# Fitting a nanobody to a mixed polar and nonpolar site on an acyl-CoA thioester hydrolase

This site on a Micrococcaceae acyl-CoA thioester hydrolase poses a problem of mixed chemistry. Acidic and basic side chains lie beside nonpolar ones and exposed backbone, so a binder has to cover greasy surface without leaving polar groups buried and unpaired. All structures and binding effects described here were computed, and none was measured.

Target sequence: MHTVSLQMRWGDLDQYRHVNNVRYVQYLEDARVRLMHQPISDFAPDHPRGGDTLWDLIGPGKLAFIARQEIEYREATGYSTEPLEVRIGVSSLGASSFDYACEILSEGRLKVVAEVSVVLVDEGTGRPVRLPEALRDALAALSCPPVSLRRRRGAS

Starting nanobody: QVQLVESGGGVVQTGDSLMLSCTVSGHTSSVKVVGWFRQTPRKQREFVAAIYVGSDFEIYGNSVKGRFTVSRDNAKNMVYLRMNSLKPEDTAVYFCAVRLSTGGSFKTAERYNYWGQGTQVTVSS

A model of the two together, with the target as the first chain:
Amino acid sequence: MHTVSLQMRWGDLDQYRHVNNVRYVQYLEDARVRLMHQPISDFAPDHPRGGDTLWDLIGPGKLAFIARQEIEYREATGYSTEPLEVRIGVSSLGASSFDYACEILSEGRLKVVAEVSVVLVDEGTGRPVRLPEALRDALAALSCPPVSLRRRRGAS
Amino acid sequence: QVQLVESGGGVVQTGDSLMLSCTVSGHTSSVKVVGWFRQTPRKQREFVAAIYVGSDFEIYGNSVKGRFTVSRDNAKNMVYLRMNSLKPEDTAVYFCAVRLSTGGSFKTAERYNYWGQGTQVTVSS
Repeated sequence: MHTVSLQMRWGDLDQYRHVNNVRYVQYLEDARVRLMHQPISDFAPDHPRGGDTLWDLIGPGKLAFIARQEIEYREATGYSTEPLEVRIGVSSLGASSFDYACEILSEGRLKVVAEVSVVLVDEGTGRPVRLPEALRDALAALSCPPVSLRRRRGAS
Repeated sequence: QVQLVESGGGVVQTGDSLMLSCTVSGHTSSVKVVGWFRQTPRKQREFVAAIYVGSDFEIYGNSVKGRFTVSRDNAKNMVYLRMNSLKPEDTAVYFCAVRLSTGGSFKTAERYNYWGQGTQVTVSS
């Protein structure tokens, strides 16, 4: 997994001084934004296009759209001056899609796990497009097991 | 509606520094990214820099990386572009722009929803 450090903000807290559950979705977005725009060499040092970004490998006229998010809140997060750590890897590679496995830690404690399904689409047609081989190779460098999600408690 | 006004353009010499400002007003709570682009008469619009408002994550075009810095003052709804070590090739009209989404590359001008009028920067030899 690749790790992104994020600073929490006072405005992220609810009236009980815990991180609002909605804010975790924003932390997951921030981690994806950074991963998609940083040099590939930061997580795949031997990639032949290491100076490019994942967006450069995708090229123009494409969108990466979130098809599904599964989030499990393990423990409430109080305010900390230490950065949040978001661990992000790729748990699945499909033909036109891939899944991120994500973990959010505060002060070394696991707070949230998530699986995020992304579909690559053509902007003009809206149809799924195949992941380019260079993109698949870069994402494969982030390969990891799926996060463990529990569904015994029902919906929500 | 989001309104954008650039300022700070002018004529400078090679090697000089200049700071551009972008005032962002209107429905600013929906803004996800503020970007800077530049245009010359003979070239396509070029991505310069962007800042993601969620965490102030900064992105730079290859031709300006290491020389230009984008920053934000959230309290004033201002975004800045500090341009150091200016070259004649940096001569252009500079635009700030806003996008309301993060689902595509921040370098893609077509995905920016609102644009300023632009400010001229001229770098003399």

Numbering runs sequentially along each chain, with no antibody scheme. Residues are the nanobody's unless marked as the target's. At the start, CDR2 lay across the target helix bearing E29, D30, V33, R34 and H37, while CDR3 reached from that helix to the target's W55, L63 and A64. Each candidate was built from and compared with the template, the best design up to that point.

## Candidate 1

Y52L+V53T+G54D, all in CDR2, ranked far worse. Y52 had hydrogen-bonded to target E29 and rested on target D30 and V33, whereas leucine reached only the valine. D54 kept the backbone bond to target R9, and T53 made no lasting contact. The salt bridge from K32 in CDR1 to target E29 and the backbone bond from G103 to target A64 also disappeared.

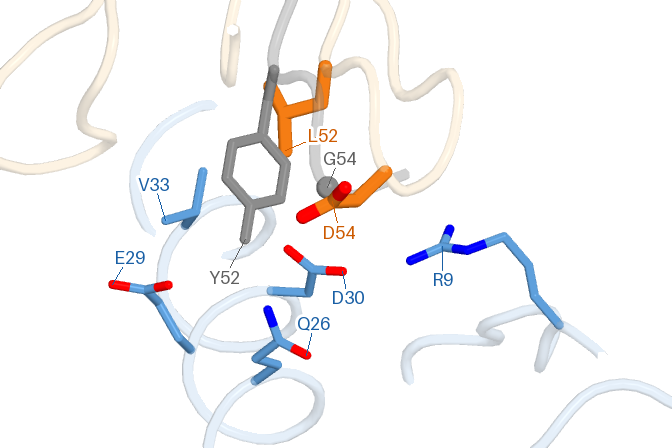
Y52L and G54D near target R9, E29, D30 and V33, with old side chains gray, new ones orange and target residues blue. Here and below, any dashes link polar atoms that lie close in one sampled model; some don't hold up in repeat predictions, and the text doesn't count them.

## Candidate 2

F106T, in CDR3, was predicted to be severely damaging. The phenylalanine had covered target V33 and H37, with its backbone hydrogen-bonded to the histidine. With threonine, no reliable binding pose emerged, suggesting that a small polar side chain could not replace the ring's nonpolar surface.

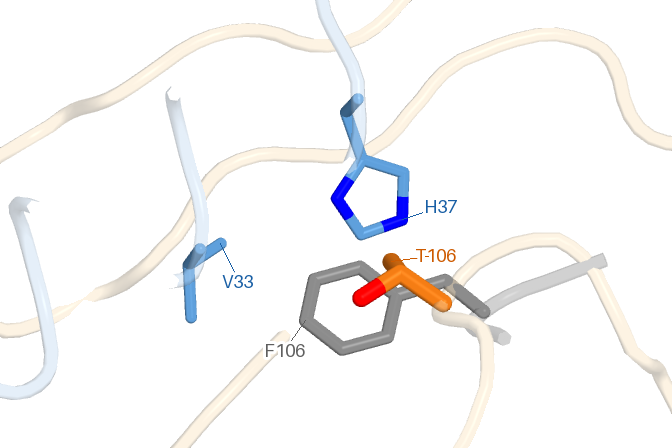
F106T beside target V33 and H37.

## Candidate 3

G103D, in CDR3, was predicted to be advantageous and became the template. Glycine had offered only a backbone bond to target A64. Aspartate hydrogen-bonded to that residue's backbone and also lay against target L63, and this added contact may explain the gain. In CDR2, Y52 switched its hydrogen bond from target E29 to D30, and S55 lost its bonds to target D30 and R34.

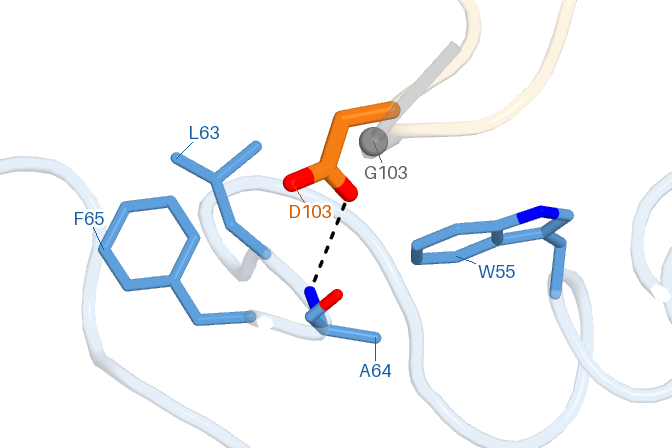
G103D with target W55, L63, A64 and F65.

## Candidate 4

F57Y+T102V+S105P ranked better and was carried forward. In CDR2, the ring at 57 shifted from target R34 and H37 to target V33 and R34. In CDR3, valine traded threonine's hydrogen bond to target E29 for close packing and stayed on target V33, while proline took serine's place against target W55. Y52 returned to target E29, and S55 regained target D30. More nonpolar contact and a stiffer loop may have helped, but no change was tested separately.

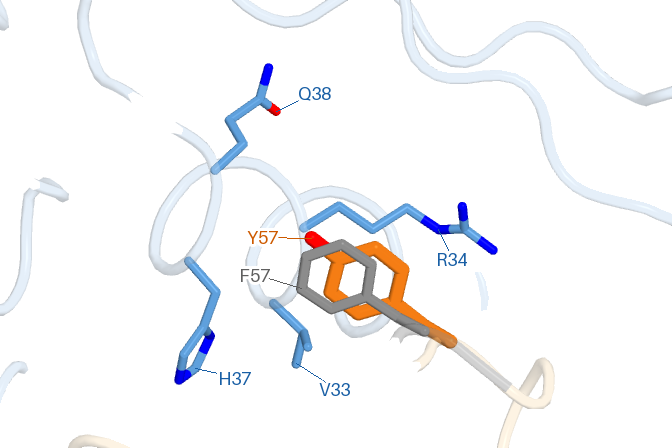
F57Y alongside target V33, R34, H37 and Q38.

## Candidate 5

D56T+F106W+K107Q was predicted to be very harmful. D56 in CDR2 lost its salt bridge to target R9, and K107 in CDR3 lost its bridge to the target's own D56. Tryptophan still covered target V33 and H37 but lacked the backbone bond. Either the missing charge pairs or the larger ring could have been responsible.

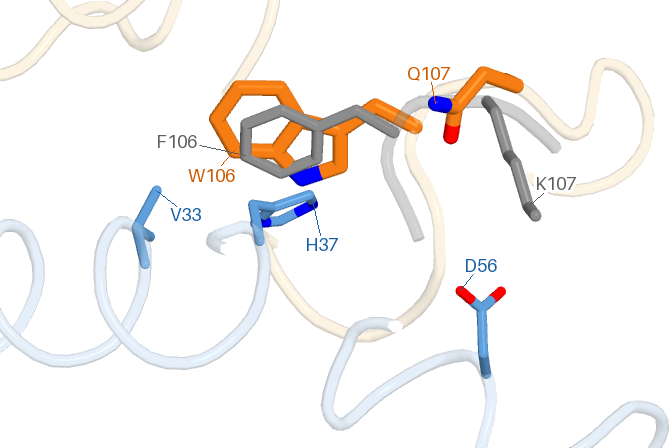
F106W and K107Q with target V33, H37 and D56.

## Candidate 6

Y52N ranked worse. Tyrosine had spanned target E29, D30 and V33 and bonded to the glutamate, but asparagine only grazed the latter two. Nearby, S55 lost its hydrogen bonds and Y57 came off target V33. A polar group alone apparently could not substitute for the ring's reach and bulk.

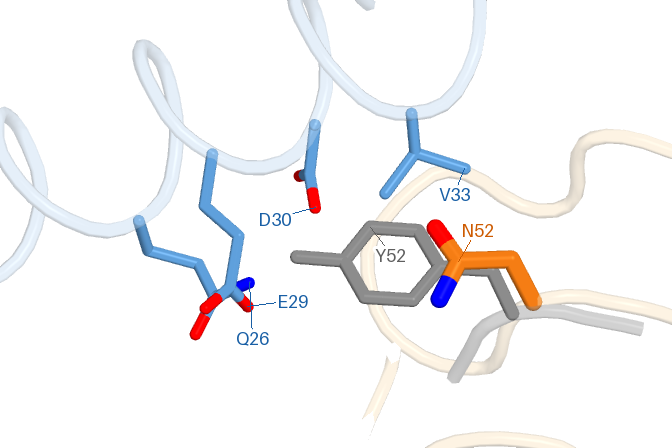
Y52N facing target Q26, E29, D30 and V33.

## Candidate 7

Y52F+Y57F+E110K was predicted to be damaging. F52 kept the packing but had no hydroxyl to offer target E29. F57 added contact with target H37, and K110 in CDR3 formed a salt bridge to target E123, where glutamate had made no stable contact. These gains did not compensate, perhaps because the acidic helix needed the hydroxyl at 52.

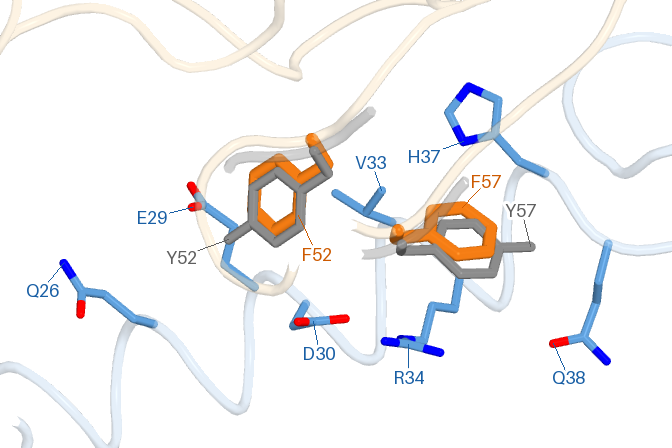
Y52F and Y57F along target E29, D30, V33, R34 and H37.

## Candidate 8

V102M+G104L+P105L ranked much worse, and the model could not place the nanobody with confidence. In the template, V102 sat on target E29 and V33, P105 sat on target W55, and G104 lightly brushed target H37, W55 and L63. Enlarging all three may have overcrowded this stretch of CDR3.

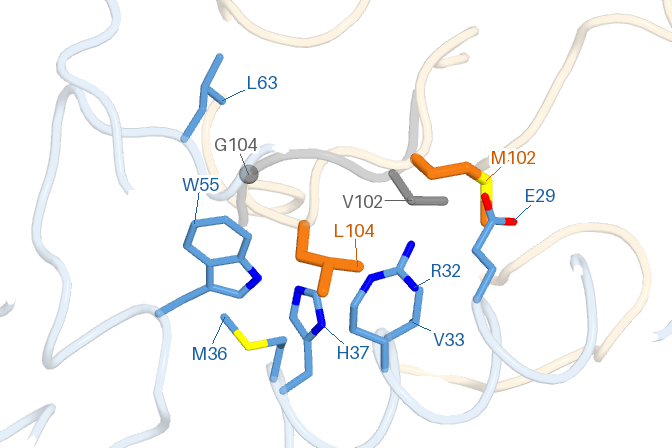
G104L and V102M, laid onto the template's pose, near target E29, V33, H37, W55 and L63.

## Candidate 9

G104I was predicted to be harmful. Isoleucine pressed on target L63, which glycine had only skimmed, and D103 gained a backbone bond to target A64. However, R111 in CDR3 lost its contact with target L63 and its hydrogen bond to the backbone of target K62. The added bulk seemed to displace a useful neighbor.

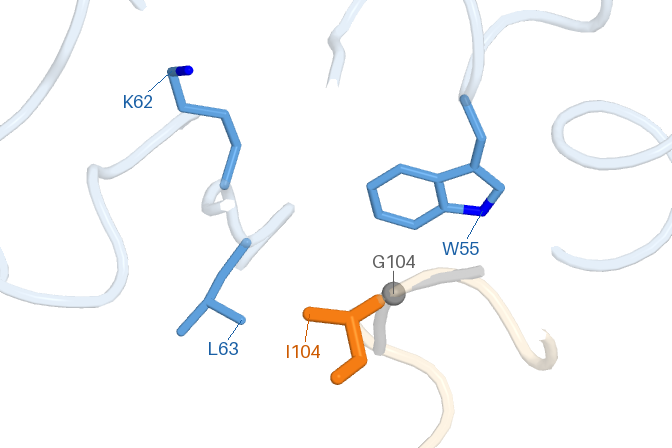
G104I next to target W55, K62 and L63.

## Candidate 10

Y57D+I59T+F106L ranked far below the template. Aspartate exchanged the ring's packing for a salt bridge to target R34, and T59 in CDR2 gave up isoleucine's contact with target H37. Leucine at 106 still touched that histidine but lost the backbone bond and target V33. The polar contacts of S55 and K107 also went. A new charge pair was evidently a poor return for so much lost contact.

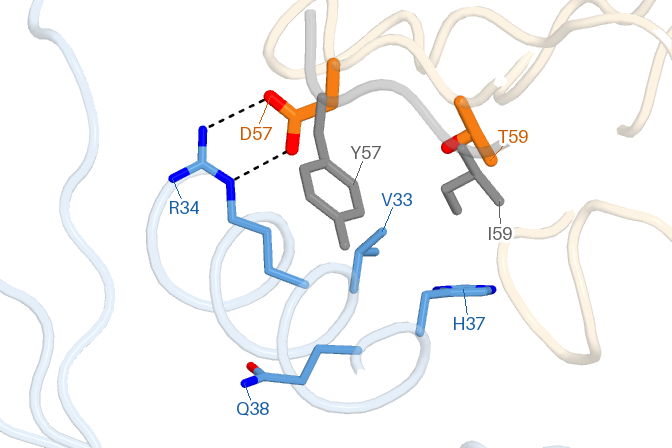
Y57D and I59T with target V33, R34, H37 and Q38.

## Candidate 11

Y52F+S55T+D103N was predicted to be highly damaging. F52 again lost the bond to target E29, and R111 released the backbone of target K62. Yet T55 kept serine's bonds to target D30 and R34, and N103 stayed on target L63 while bonding to the backbone of target A64. The contacts did not readily explain so large a drop.

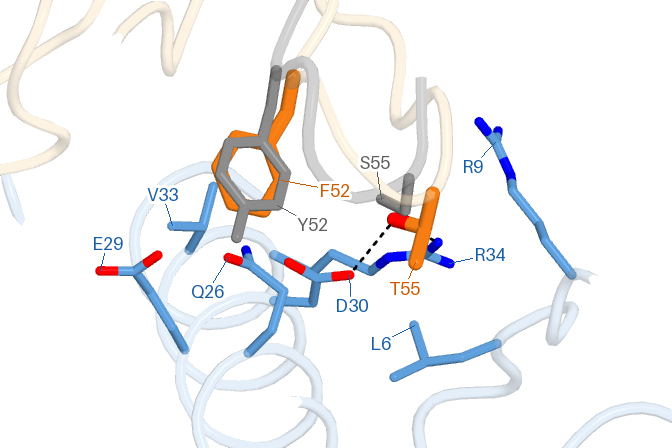
Y52F and S55T near target E29, D30, V33 and R34.

## Candidate 12

S55Y+I59E+G104I ranked far worse. Y55 replaced serine's bonds with packing on target V33 and R34 and a bond to the arginine's backbone. Y57 left those residues for target H37, so the rings may have competed for space. E59 largely lost isoleucine's contact with target H37, and I104, already unfavorable alone, again met target L63.

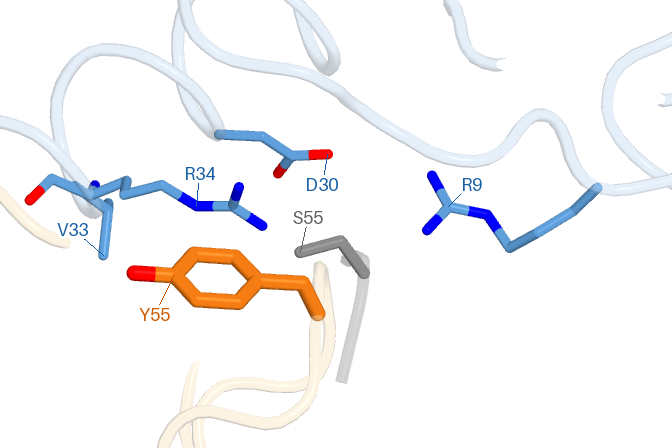
S55Y with target R9, D30, V33 and R34.

## Candidate 13

K107N was predicted to be tolerated, ranking about level with the template, which was retained. The salt bridge to target D56 vanished, and R111 slipped off target L63. That bridge therefore appeared dispensable, which points to the other changes as the likelier trouble in candidate 5.

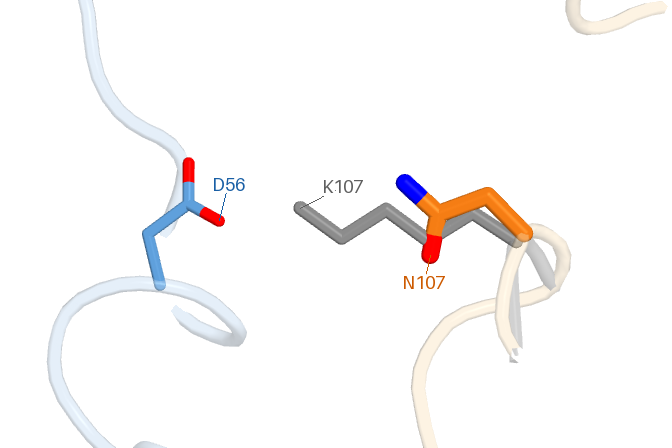
K107N opposite target D56.

## Candidate 14

Y52L+G54I+Y57R was predicted to be severely harmful, and it yielded no trustworthy pose. It removed the CDR2 rings that had covered the target helix from E29 to R34, and it added a branched side chain where G54 had only just reached target R9, Q26 and D30. The individual effects could not be separated.

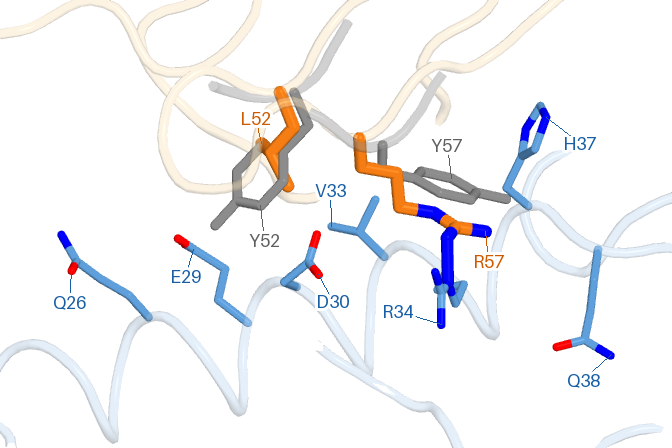
Y57R and Y52L across target E29, D30, V33, R34 and H37.

## Candidate 15

G54R+I59K+F106M ranked much worse. Unlike glycine, R54 lay against target Q26 and formed a salt bridge with target D30, but it also brought positive charge close to target R9. Y52 lost target E29, and S55 lost its bond to target D30. K59 scarcely reached target H37, while M106 kept that histidine but lost the backbone bond and target V33. Repulsion and thinner packing plausibly both contributed.

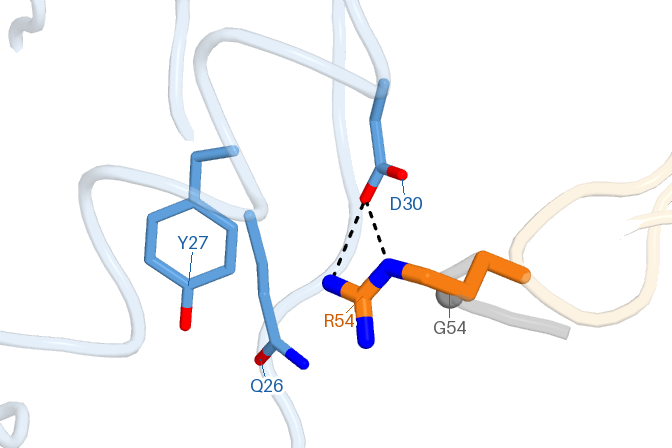
G54R beside target Q26, Y27 and D30.

## Candidate 16

Y57P+G104E+R111G was predicted to be very damaging. Proline touched target V33 and H37 but gave up tyrosine's contact with target R34. Removing the arginine erased its contacts with target K62 and L63 and its salt bridge to target E123. E104 settled on target L63, bringing a negative charge near that same glutamate, so attraction probably gave way to repulsion. F106 also lost its backbone bond.

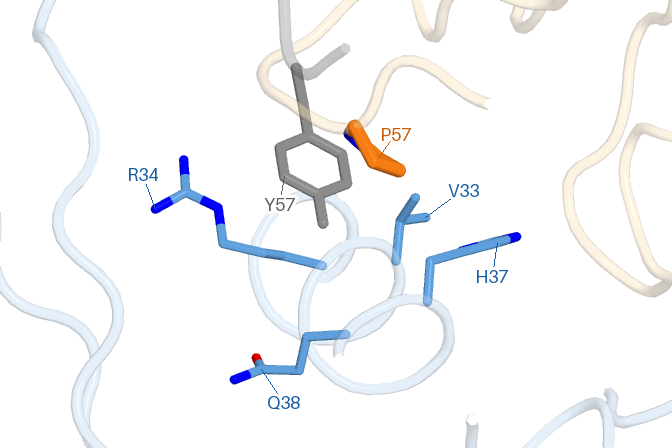
Y57P with target V33, R34, H37 and Q38.

## Candidate 17

V33A+G54S+S55A was predicted to be helpful and became the template. Where glycine had made only glancing contact, S54 hydrogen-bonded to target Q26 and D30 and, through its backbone, to target R9. A55 gave up serine's bonds and nestled against target D30, while Y52 added bonds to target Q26 and D30. The nanobody's position 33, in CDR1, had no persistent target contact before or after. The richer polar network was a plausible cause, although no change was isolated.

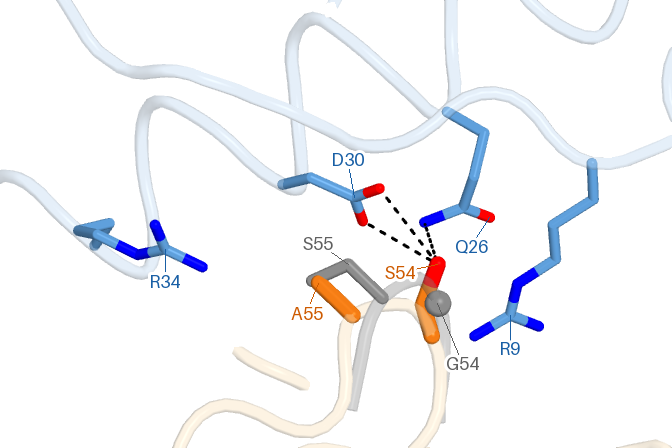
G54S and S55A among target R9, Q26, D30 and R34.

## Candidate 18

Y52R+S54R+R111L ranked far worse. R52 formed salt bridges with target E29 and D30 but lost the ring's packing and the bond to target Q26. R54 lost serine's side-chain bonds and approached the like-charged target R23. L111 touched target L63 but could not replace arginine's bonds to target K62 and E123. Extra positive charge on the acidic helix was not enough to offset these losses.

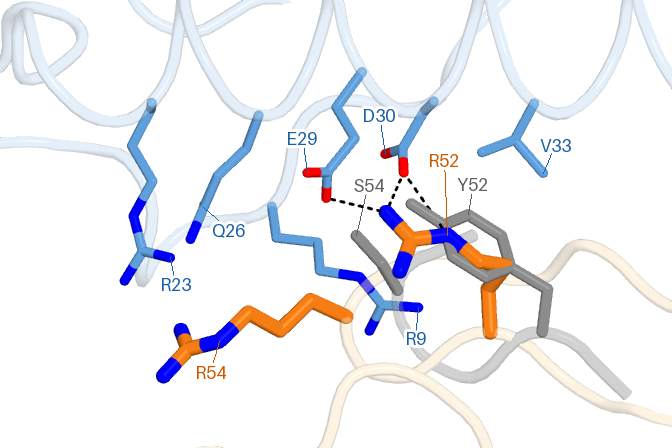
S54R and Y52R near target R23, Q26, E29, D30 and V33.

## The resulting design

Candidate 17 was the best overall, ranking far better than the start with a confidently predicted interface. It carried V33A+G54S+S55A+F57Y+T102V+G103D+S105P.

Final nanobody: QVQLVESGGGVVQTGDSLMLSCTVSGHTSSVKAVGWFRQTPRKQREFVAAIYVSADYEIYGNSVKGRFTVSRDNAKNMVYLRMNSLKPEDTAVYFCAVRLSVDGPFKTAERYNYWGQGTQVTVSS

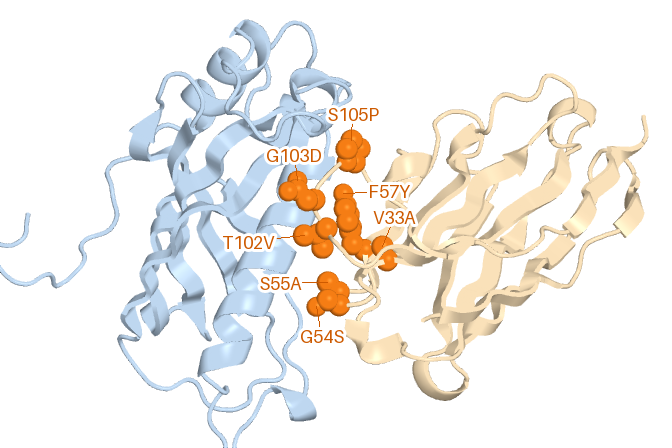
The whole final complex, with the target pale blue, the nanobody pale orange and side chains that differ from the start as orange spheres.

## What this target wants from a binder

The predictions favored aromatic cover on the target helix. The clearest cases were F106 over target V33 and H37, and Y52, whose ring packed while its hydroxyl could serve the polar patch at target Q26, E29 and D30. Every candidate that replaced either ranked worse. With less direct evidence, the predictions favored small residues at 54 and 55, a ring at 57 and nonpolar I59 beside target H37.

In CDR3, they favored aspartate at 103 against target L63 and A64, and glycine at 104, flanked by compact V102 and P105. R111 paired with target E123 and K32 with target E29 in the best design, whereas the charge at 107 appeared optional.

The predictions argued against bulk at 104 and, from combined changes only, against large residues at 54 or 55, positive charge near target R9 or R23, and negative charge near target E123. No candidate that traded a ring for a salt bridge came out ahead.